The target is a BlaI/MecI/CopY family transcriptional regulator.

Target sequence: MISCDYSIFYMLFETDIYIMTGFKFDPAKEGLRKTLREYEELALRYLWSIGEEGAGSGKAWREVNEDLGAEKTISRASVIFFLNRMVDQGVLGFRDATGKGGHHRIYYPLMDERGYKKYVLKTIIDSMMRDFPEEAKETLLEF

Starting antibody Fv, numbered sequentially along each chain: VH: QVQLVQSGAEVKKPGASVKVSCKAFGYTFTMILLHWVRQAPGQGLEWVGWIQPVLGVTNYAQKFQGRVTMTRDTSISTAYMELSRLRSDDTAVYYCARLGLNDPLEHIWGQGTMVTVSS VL: DIQMTQSPSSVSASVGDRVTIACRASESISSYLNWYQQRPGKAPQLLIYAASNLYSGVPSRFSGSGSGTDFTLTINSLQPEDFATYYCQQAQDNPSTFGGGTKLEIK

Modelled complex:
């Protein structure tokens, strides 16, 4: 709670901060990095690879840190926050599961990578159509 | 200012349908699940379902499966809940809400829409 | 589904009193429990999240405690505006479920 959870810190301090928990798009980044940090992409790719069986936050967290390499780490709290944000956006679902150590959440994808790409594209296009309907229509027709 | 504004009260007869609207302000409507929760007079809160606005994907509580339809119009940031084959025990206040798992700032409720079903 | 049982269903108290409301889950929900306050004719408002954290703007006379299956909301030194119905909500499992409510009435 103290040092690794920037999201909670941001949420406690202002309206502008809660906007930062929403959708971010950087056209200069390649691939899914346009909307996802490195660890976030790794988490989603892991969950997409295992499908409906899903995984608990601990397993996802360990897989992400393994893929980040020896010199990078991400906290379990950050991974949990991301997974829950993806549930709140309908990208992931979750279910309760009982196992060793009691009850825990199992996260699973509600869409595959193709579905996520469409979700991102539609979000961006809807936003542009809302504010720039004429220019967006004209531009989209040129493709 | 983030807020959810709902349509006005409705009076319906048994067997009819009702469609309640919920307009979102001050946040990215398309990216966040919107929940519907109802409350019968003098009773507690009952979850009805959610809609993912950009894709239109829905999830309904078993009790309402087959009678509820959730839709949206992303161009006006508005969600809808339609409940068909109304019964007197569907009389309730219907709320739309954001019910985030992480972020207490994502717990925003509409003002509620009273639906009265009487013969 | 995880059932949430609140007790008492109603309580009558005076301004200045201390009131305690209990919420019990049918299975462990860790600390994924929220408390809401609902005034008559109004939508529920978040009071406490994650069992013990006060939502922004909530007075310090409110506190929450507990984990696992047993949770408590405490109101110290009741004020006139505190007379409302209080609900707990578990956020551990889908569908999220609510307790039956506790109505707090003024004598």
């Amino acid at each position: 709670m103290i040092s690794c959870d920037y999201s909670i810190f941001y949420m406690l301090f202002e309206t502008d901060i809660y906007i930062m928990t929403g959708f971010k798009f950087d056209p200069a980044k390649e691939g899914l990095r346009k909307t996802l940090r490195e660890y976030e992409e790794l988490a989603l790719r892991y969950l997409w690879s295992i499908g409906e069986e899903g995984a608990g936050s601990g397993k996802a967290w360990r897989e992400v840190n393994e893929d980040l390499g020896a010199e990078k780490t991400i906290s379990r709290a950050s991974v949990i926050f991301f997974l829950n944000r993806m549930v709140d956006q309908g990208v992931l679902g979750f279910r309760d599961a009982t196992g060793k150590g009691g009850h825990h959440r199992i996260y699973y994808p509600l869409m595959d990578e193709r579905g996520y790409k469409k979700y991102v594209l539609k979000t961006i296009i809807d936003s542009m159509m809302r504010d720039f309907p004429e220019e967006a229509k004209e531009t989209l027709l040129e493709f | 200012q983030v807020q959810l504004v709902q349509s006005g009260a409705e009076v319906k007869k048994p067997g009819a349908s009702v469609k309640v609207s919920c307009k979102a302000f001050g946040y990215t409507f398309t990216m966040i699940l919107l929940h519907w929760v109802r409350q019968a007079p003098g009773q507690g809160l009952e979850w009805v379902g959610w809609i993912q606005p950009v894709l239109g994907v829905t999830n309904y509580a078993q009790k309402f499966q087959g009678r509820v339809t959730m839709t949206r119009d992303t161009s006006i940031s508005t969600a809808y809940m339609e409940l068909s084959r109304l019964r007197s025990d569907d009389t309730a206040v219907y709320y739309c809400a954001r019910l985030g798992l992480n972020d207490p700032l994502e717990h925003i409720w509409g003002q509620g829409t009273m639906v009265t079903v009487s013969s | 589904d995880i059932q949430m049982t609140q007790s008492p269903s109603s309580v009558s108290a005076s301004v200045g009193d201390r009131v305690t409301i209990a919420c019990r889950a049918s299975e462990s929900i860790s600390s994924y429990l929220n408390w809401y306050q609902q005034r008559p004719g109004k939508a529920p408002q978040l009071l406490i999240y994650a069992a013990s954290n006060l939502y922004s703007g909530v007075p310090s006379r409110f506190s929450g405690s507990g984990s696992g299956t047993d949770f408590t909301l405490t109101i110290n030194s009741l004020q006139p505006e505190d007379f409302a119905t209080y609900y707990c909500q578990q956020a551990q499992d889908n569908p999220s479920t609510f307790g039956g409510g506790t109505k707090l009435e003024i004598k």

All structures and binding outcomes here are computed predictions, not measurements.

The first design combines H:L55D and L:S28Y (H: and L: mark the antibody's heavy and light chains; target residues have no prefix). With these mutations in place, predicted binding falls sharply. Originally, H:L55 in CDR-H2 rests against Y119, and L:S28 in CDR-L1 against H103. The variant cannot be placed reliably, so its contacts are unknown. Burying a charge where leucine sat could be costly, but the bulky tyrosine could also be responsible. The starting design remains the running best.

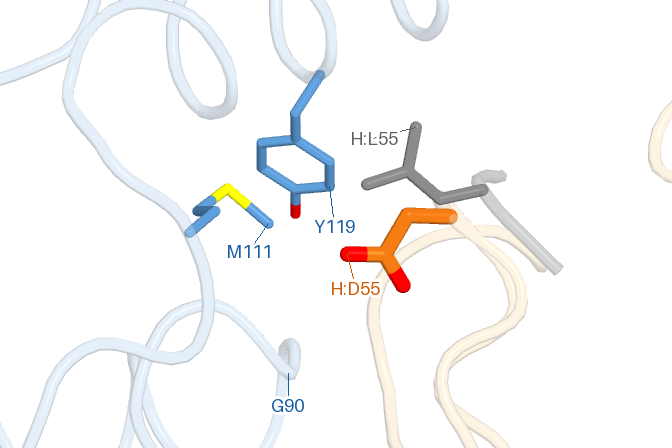
H:L55D overlaid on the earlier pose, with the old side chain gray, the new one orange, and target residues G90, M111 and Y119 blue. Here and below, any dashes link polar atoms that lie close in one sampled model; the description keeps to bonds found in a majority of the models.

The H:V54F substitution greatly enhances predicted affinity. Valine at this CDR-H2 position contacts Y119, K122 and T123 on a target helix, whereas phenylalanine lies against K118, Y119 and K122. Its larger ring plausibly suits the tyrosine and the hydrocarbon stems of the lysines. The pose also shifts: H:Y27 and H:T28 gain hydrogen bonds to R130, while H:W50 leaves L110 and H:L55 leaves Y119. The benefit may therefore extend beyond the ring itself. This design becomes the running best.

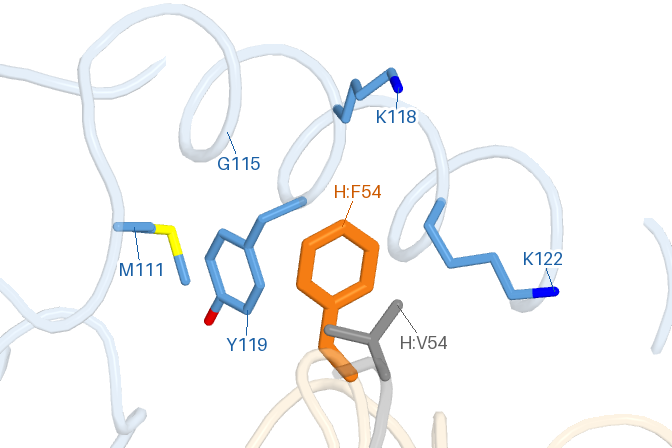
H:V54F beside K118, Y119 and K122, with the old binder overlaid on the new pose.

The binder bearing H:N102R and H:P104K is predicted to underperform the running best by a wide margin. In CDR-H3, H:N102 sits against F81, hydrogen-bonds to that residue's backbone, and uses its own backbone to bond with D88. Arginine only grazes these residues, and H:104 has no lasting target contact as either proline or lysine. Lost hydrogen bonds or the loss of proline's rigidity could explain the drop. Neither mutation is kept.

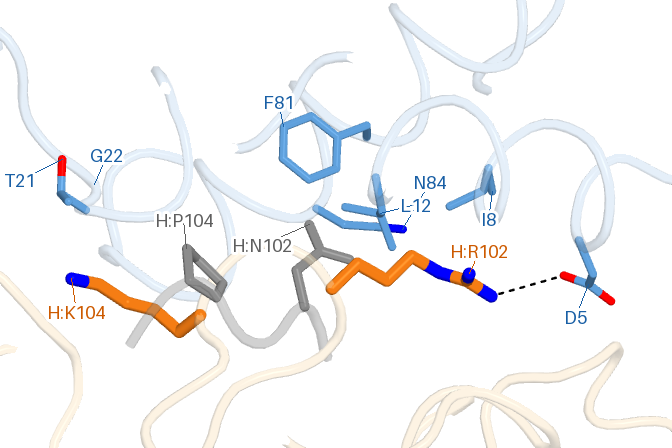
H:N102R and H:P104K, with target residues including T21, F81 and N84.

The likely effect of H:Y27F with H:L101H is that predicted binding gets weaker. H:27 in CDR-H1 keeps its backbone hydrogen bond to R130, and H:101 in CDR-H3 keeps its own to D88. Histidine adds packing around N84 and hydrogen bonds to D88 and R105, while H:E106 comes near the similarly negative D88. That repulsion, or the cost of stripping water from histidine, may outweigh the new contacts. The pair is dropped.

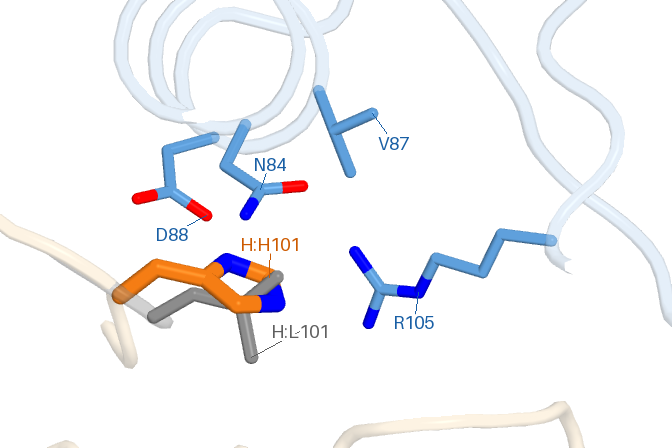
H:L101H among N84, V87, D88 and R105.

With H:G100F in place, modelled binding stays about level. Glycine in CDR-H3 hardly reaches D88, and phenylalanine settles against it. However, H:N102 loses its packing with F81, and the acidic H:D103 approaches D88. Gains and losses may cancel, and a carboxylate is an unpromising partner for a nonpolar ring. Glycine stays.

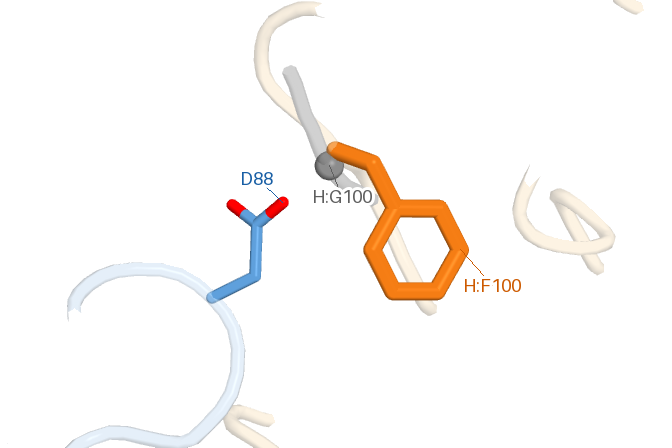
H:G100F next to D88.

Together, H:L55V and H:L101W are roughly neutral for predicted affinity. In the running best, H:L55 touches L110 and M111, but the shorter valine reaches only M111. Tryptophan preserves the backbone bond to D88 and adds contact with N84. Elsewhere, H:T28 trades its hydrogen bond to R130 for packing against D126. The mutations may each be harmless or may offset one another, and neither is carried forward.

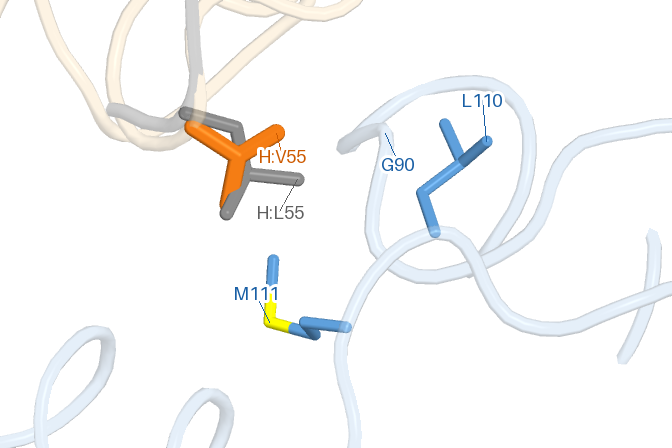
H:L55V near G90, L110 and M111.

The binder bearing H:N102L is expected to perform much like the running best. Leucine gives up asparagine's hydrogen bond to the F81 backbone, but lies against F81 and N84 and retains the backbone bond to D88. The bond to F81 thus seems dispensable when the residue stays seated on this helix. The running best is unchanged.

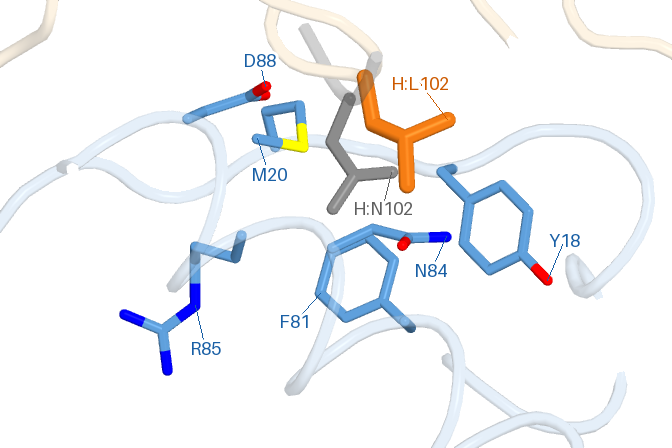
H:N102L with F81, N84, R85 and D88.

The predicted effect of H:I32F with H:D103Q is that binding gets stronger. In CDR-H1, isoleucine only brushes D88 and Q89, whereas phenylalanine packs against Q89. In CDR-H3, aspartate has no stable contact, but glutamine meets R85 and D88, and its backbone hydrogen-bonds to D88. Neighbouring H:N102 gains hydrogen bonds to D88 and R105 while losing its packing with F81. Both loops appear to fit this helix better, though the credit cannot be divided. Both mutations enter the running best.

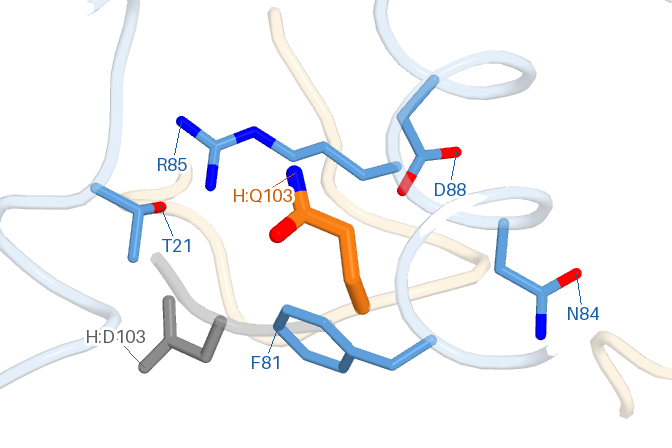
H:D103Q near N84, R85 and D88, with the old binder overlaid on the new pose.

With H:L101I and H:E106Y in CDR-H3, predicted binding falls. Isoleucine adds packing against N84, V87, D88 and R105. Tyrosine, replacing a glutamate that skims I19, contacts D88 and hydrogen-bonds to Q89. Yet the pose moves, and H:N102 loses its hydrogen bonds to D88 and R105. The added contacts may come at the expense of the loop's existing fit, and both mutations are discarded.

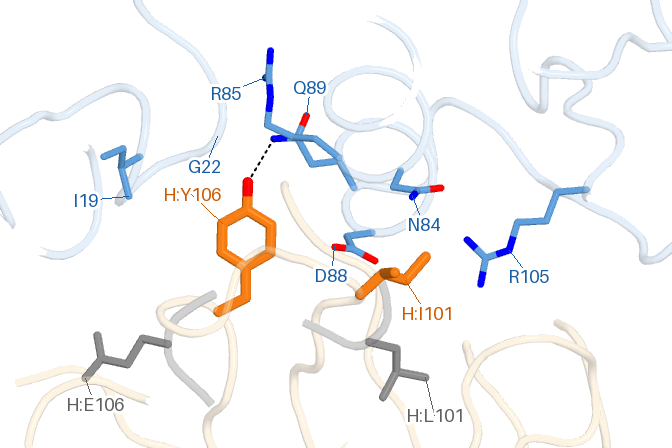
H:L101I and H:E106Y with I19, N84, D88, Q89 and R105.

The paired substitutions L:D93S and L:N94Y enhance computed affinity. These CDR-L3 positions face a target strand. L:D93 places a negative charge beside D96, and serine replaces that likely repulsion with a hydrogen bond. L:E27 also ceases to crowd D96 with its charge. At L:94, tyrosine keeps asparagine's contact with F94 but offers it an aromatic partner. Either mutation could drive the gain, which comes despite H:N102 losing a hydrogen bond to D88. This design becomes the running best.

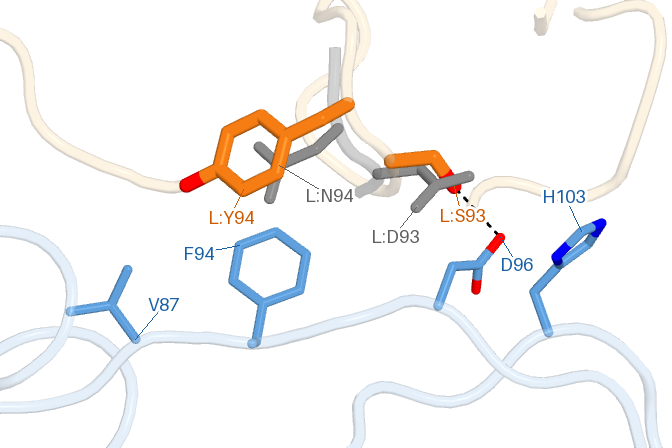
L:D93S and L:N94Y with V87, F94, D96 and H103.

The binder bearing H:G26Y and H:L55Q performs about like the running best in the predictions. H:26 in CDR-H1 stays at the fringe of R130 despite its new ring. Glutamine at H:55 holds M111 but not L110, and H:Q52 loses its hydrogen bond to the Q89 backbone. H:55 apparently tolerates an uncharged polar residue here. Neither mutation is adopted.

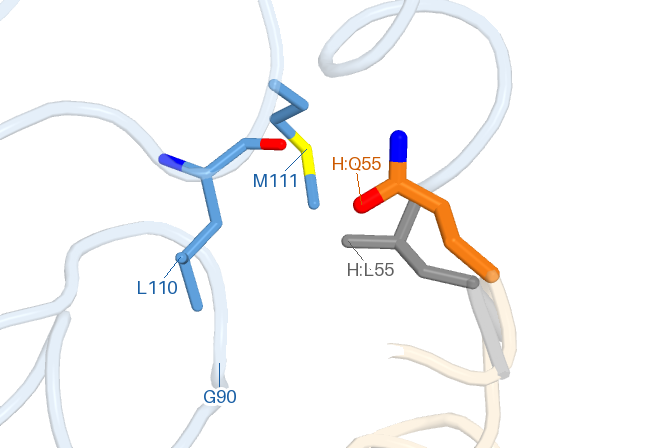
H:L55Q beside G90, L110 and M111.

The expected effect of H:Q103E is that binding gets neither stronger nor weaker. Glutamate preserves the packing with R85, but exchanges a hydrogen bond to D88 for contact between like charges. The contacts do not explain the lack of a penalty, although the positive R85 might compensate. This cautions against attributing the earlier gain simply to removing the charge of H:D103. Glutamine is retained.

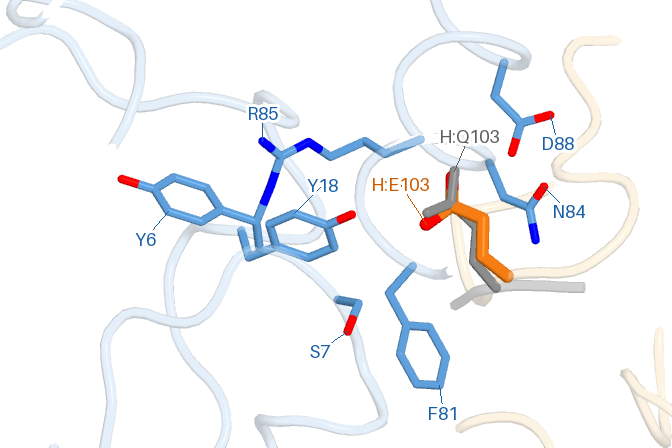
H:Q103E with F81, N84, R85 and D88.

With L:N53P in place, predicted binding holds roughly steady. Neither asparagine nor proline at this CDR-L2 position makes persistent contact with the target, which probably explains the indifference. The running best stands.

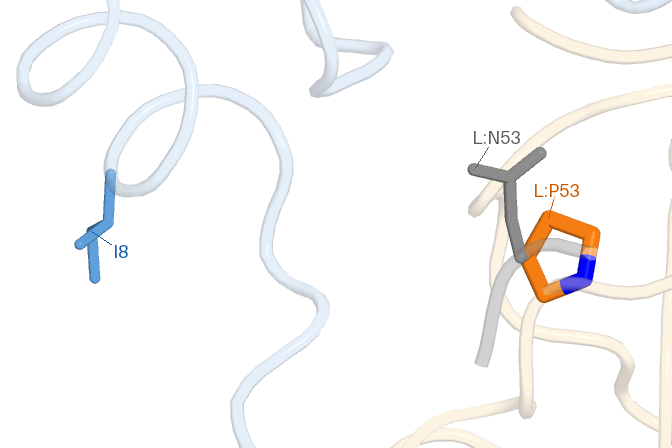
L:N53P with target residue I8.

The L:S28T substitution is about neutral for modelled affinity. Serine in CDR-L1 scarcely meets H103, while threonine, with its extra methyl group, rests against G102 and H103. That added surface seems too small to matter, and serine stays.

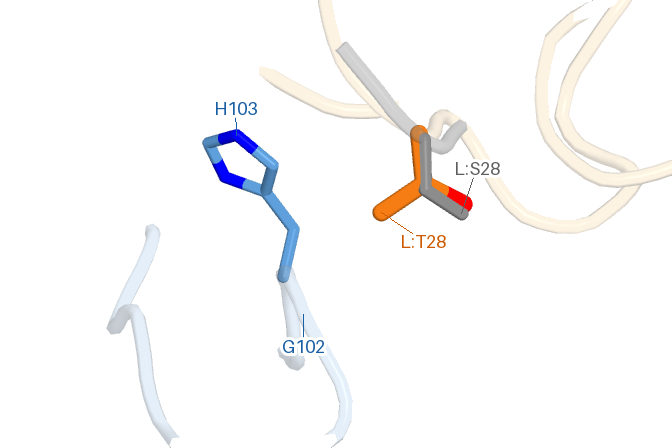
L:S28T beside G102 and H103.

The binder bearing L:E27A and L:Y32T is predicted to roughly match the running best. Shortening these CDR-L1 side chains removes the hydrogen bonds from L:E27 to H103 and from L:Y32 to N84, leaving only glancing contact with H103 and R105. H:Q103 also loses its bond to D88. The contacts do not account for the unchanged result, and the mutations are not kept.

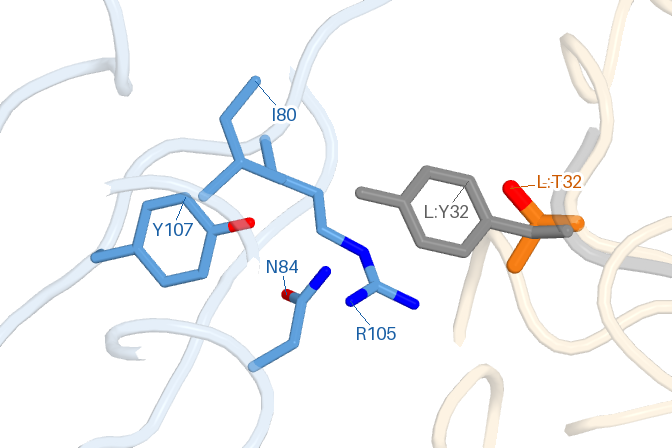
L:Y32T with I80, N84, R105 and Y107.

The best design overall carries H:V54F, H:I32F, H:D103Q, L:D93S and L:N94Y. Its interface is modelled with confidence, and its predicted binding is far better than that of the starting antibody.

Final sequence: VH: QVQLVQSGAEVKKPGASVKVSCKAFGYTFTMFLLHWVRQAPGQGLEWVGWIQPFLGVTNYAQKFQGRVTMTRDTSISTAYMELSRLRSDDTAVYYCARLGLNQPLEHIWGQGTMVTVSS VL: DIQMTQSPSSVSASVGDRVTIACRASESISSYLNWYQQRPGKAPQLLIYAASNLYSGVPSRFSGSGSGTDFTLTINSLQPEDFATYYCQQAQSYPSTFGGGTKLEIK

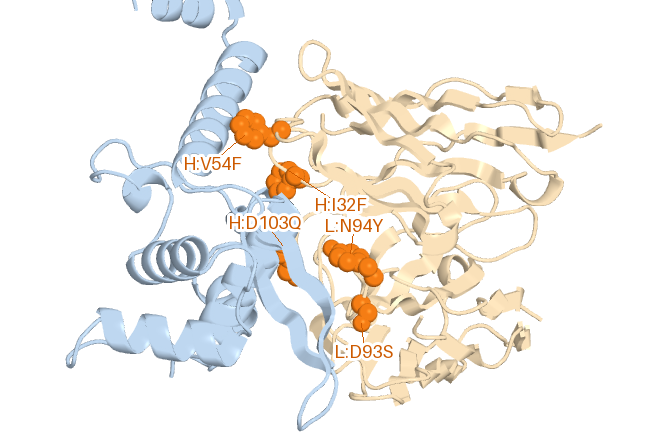
The final complex, with the target pale blue, the binder pale orange, and side chains that differ from the start as orange spheres.

Against this target, the predictions most clearly favor phenylalanine at H:54, lying along K118, Y119 and K122. Around R85, D88 and Q89, they favor an aromatic H:32 together with a long polar side chain at H:103, alongside backbone hydrogen bonds from H:L33 and H:L101 to D88. On the target strand, they favor a small, neutral hydrogen-bonding residue at L:93 facing D96, paired with an aromatic L:94 against F94.

H:55 appears to accept several uncharged side chains, H:102 accepts asparagine or leucine, and L:53 tolerates even proline. The combinations to avoid, each tested only as a pair, are an acidic H:55 with a bulky L:28, positive charges at H:102 and H:104, H:L101H with H:Y27F, and H:L101I with H:E106Y. Extra contacts alone do not reliably improve predicted binding, especially when they unsettle the hydrogen bonds of CDR-H3 around D88.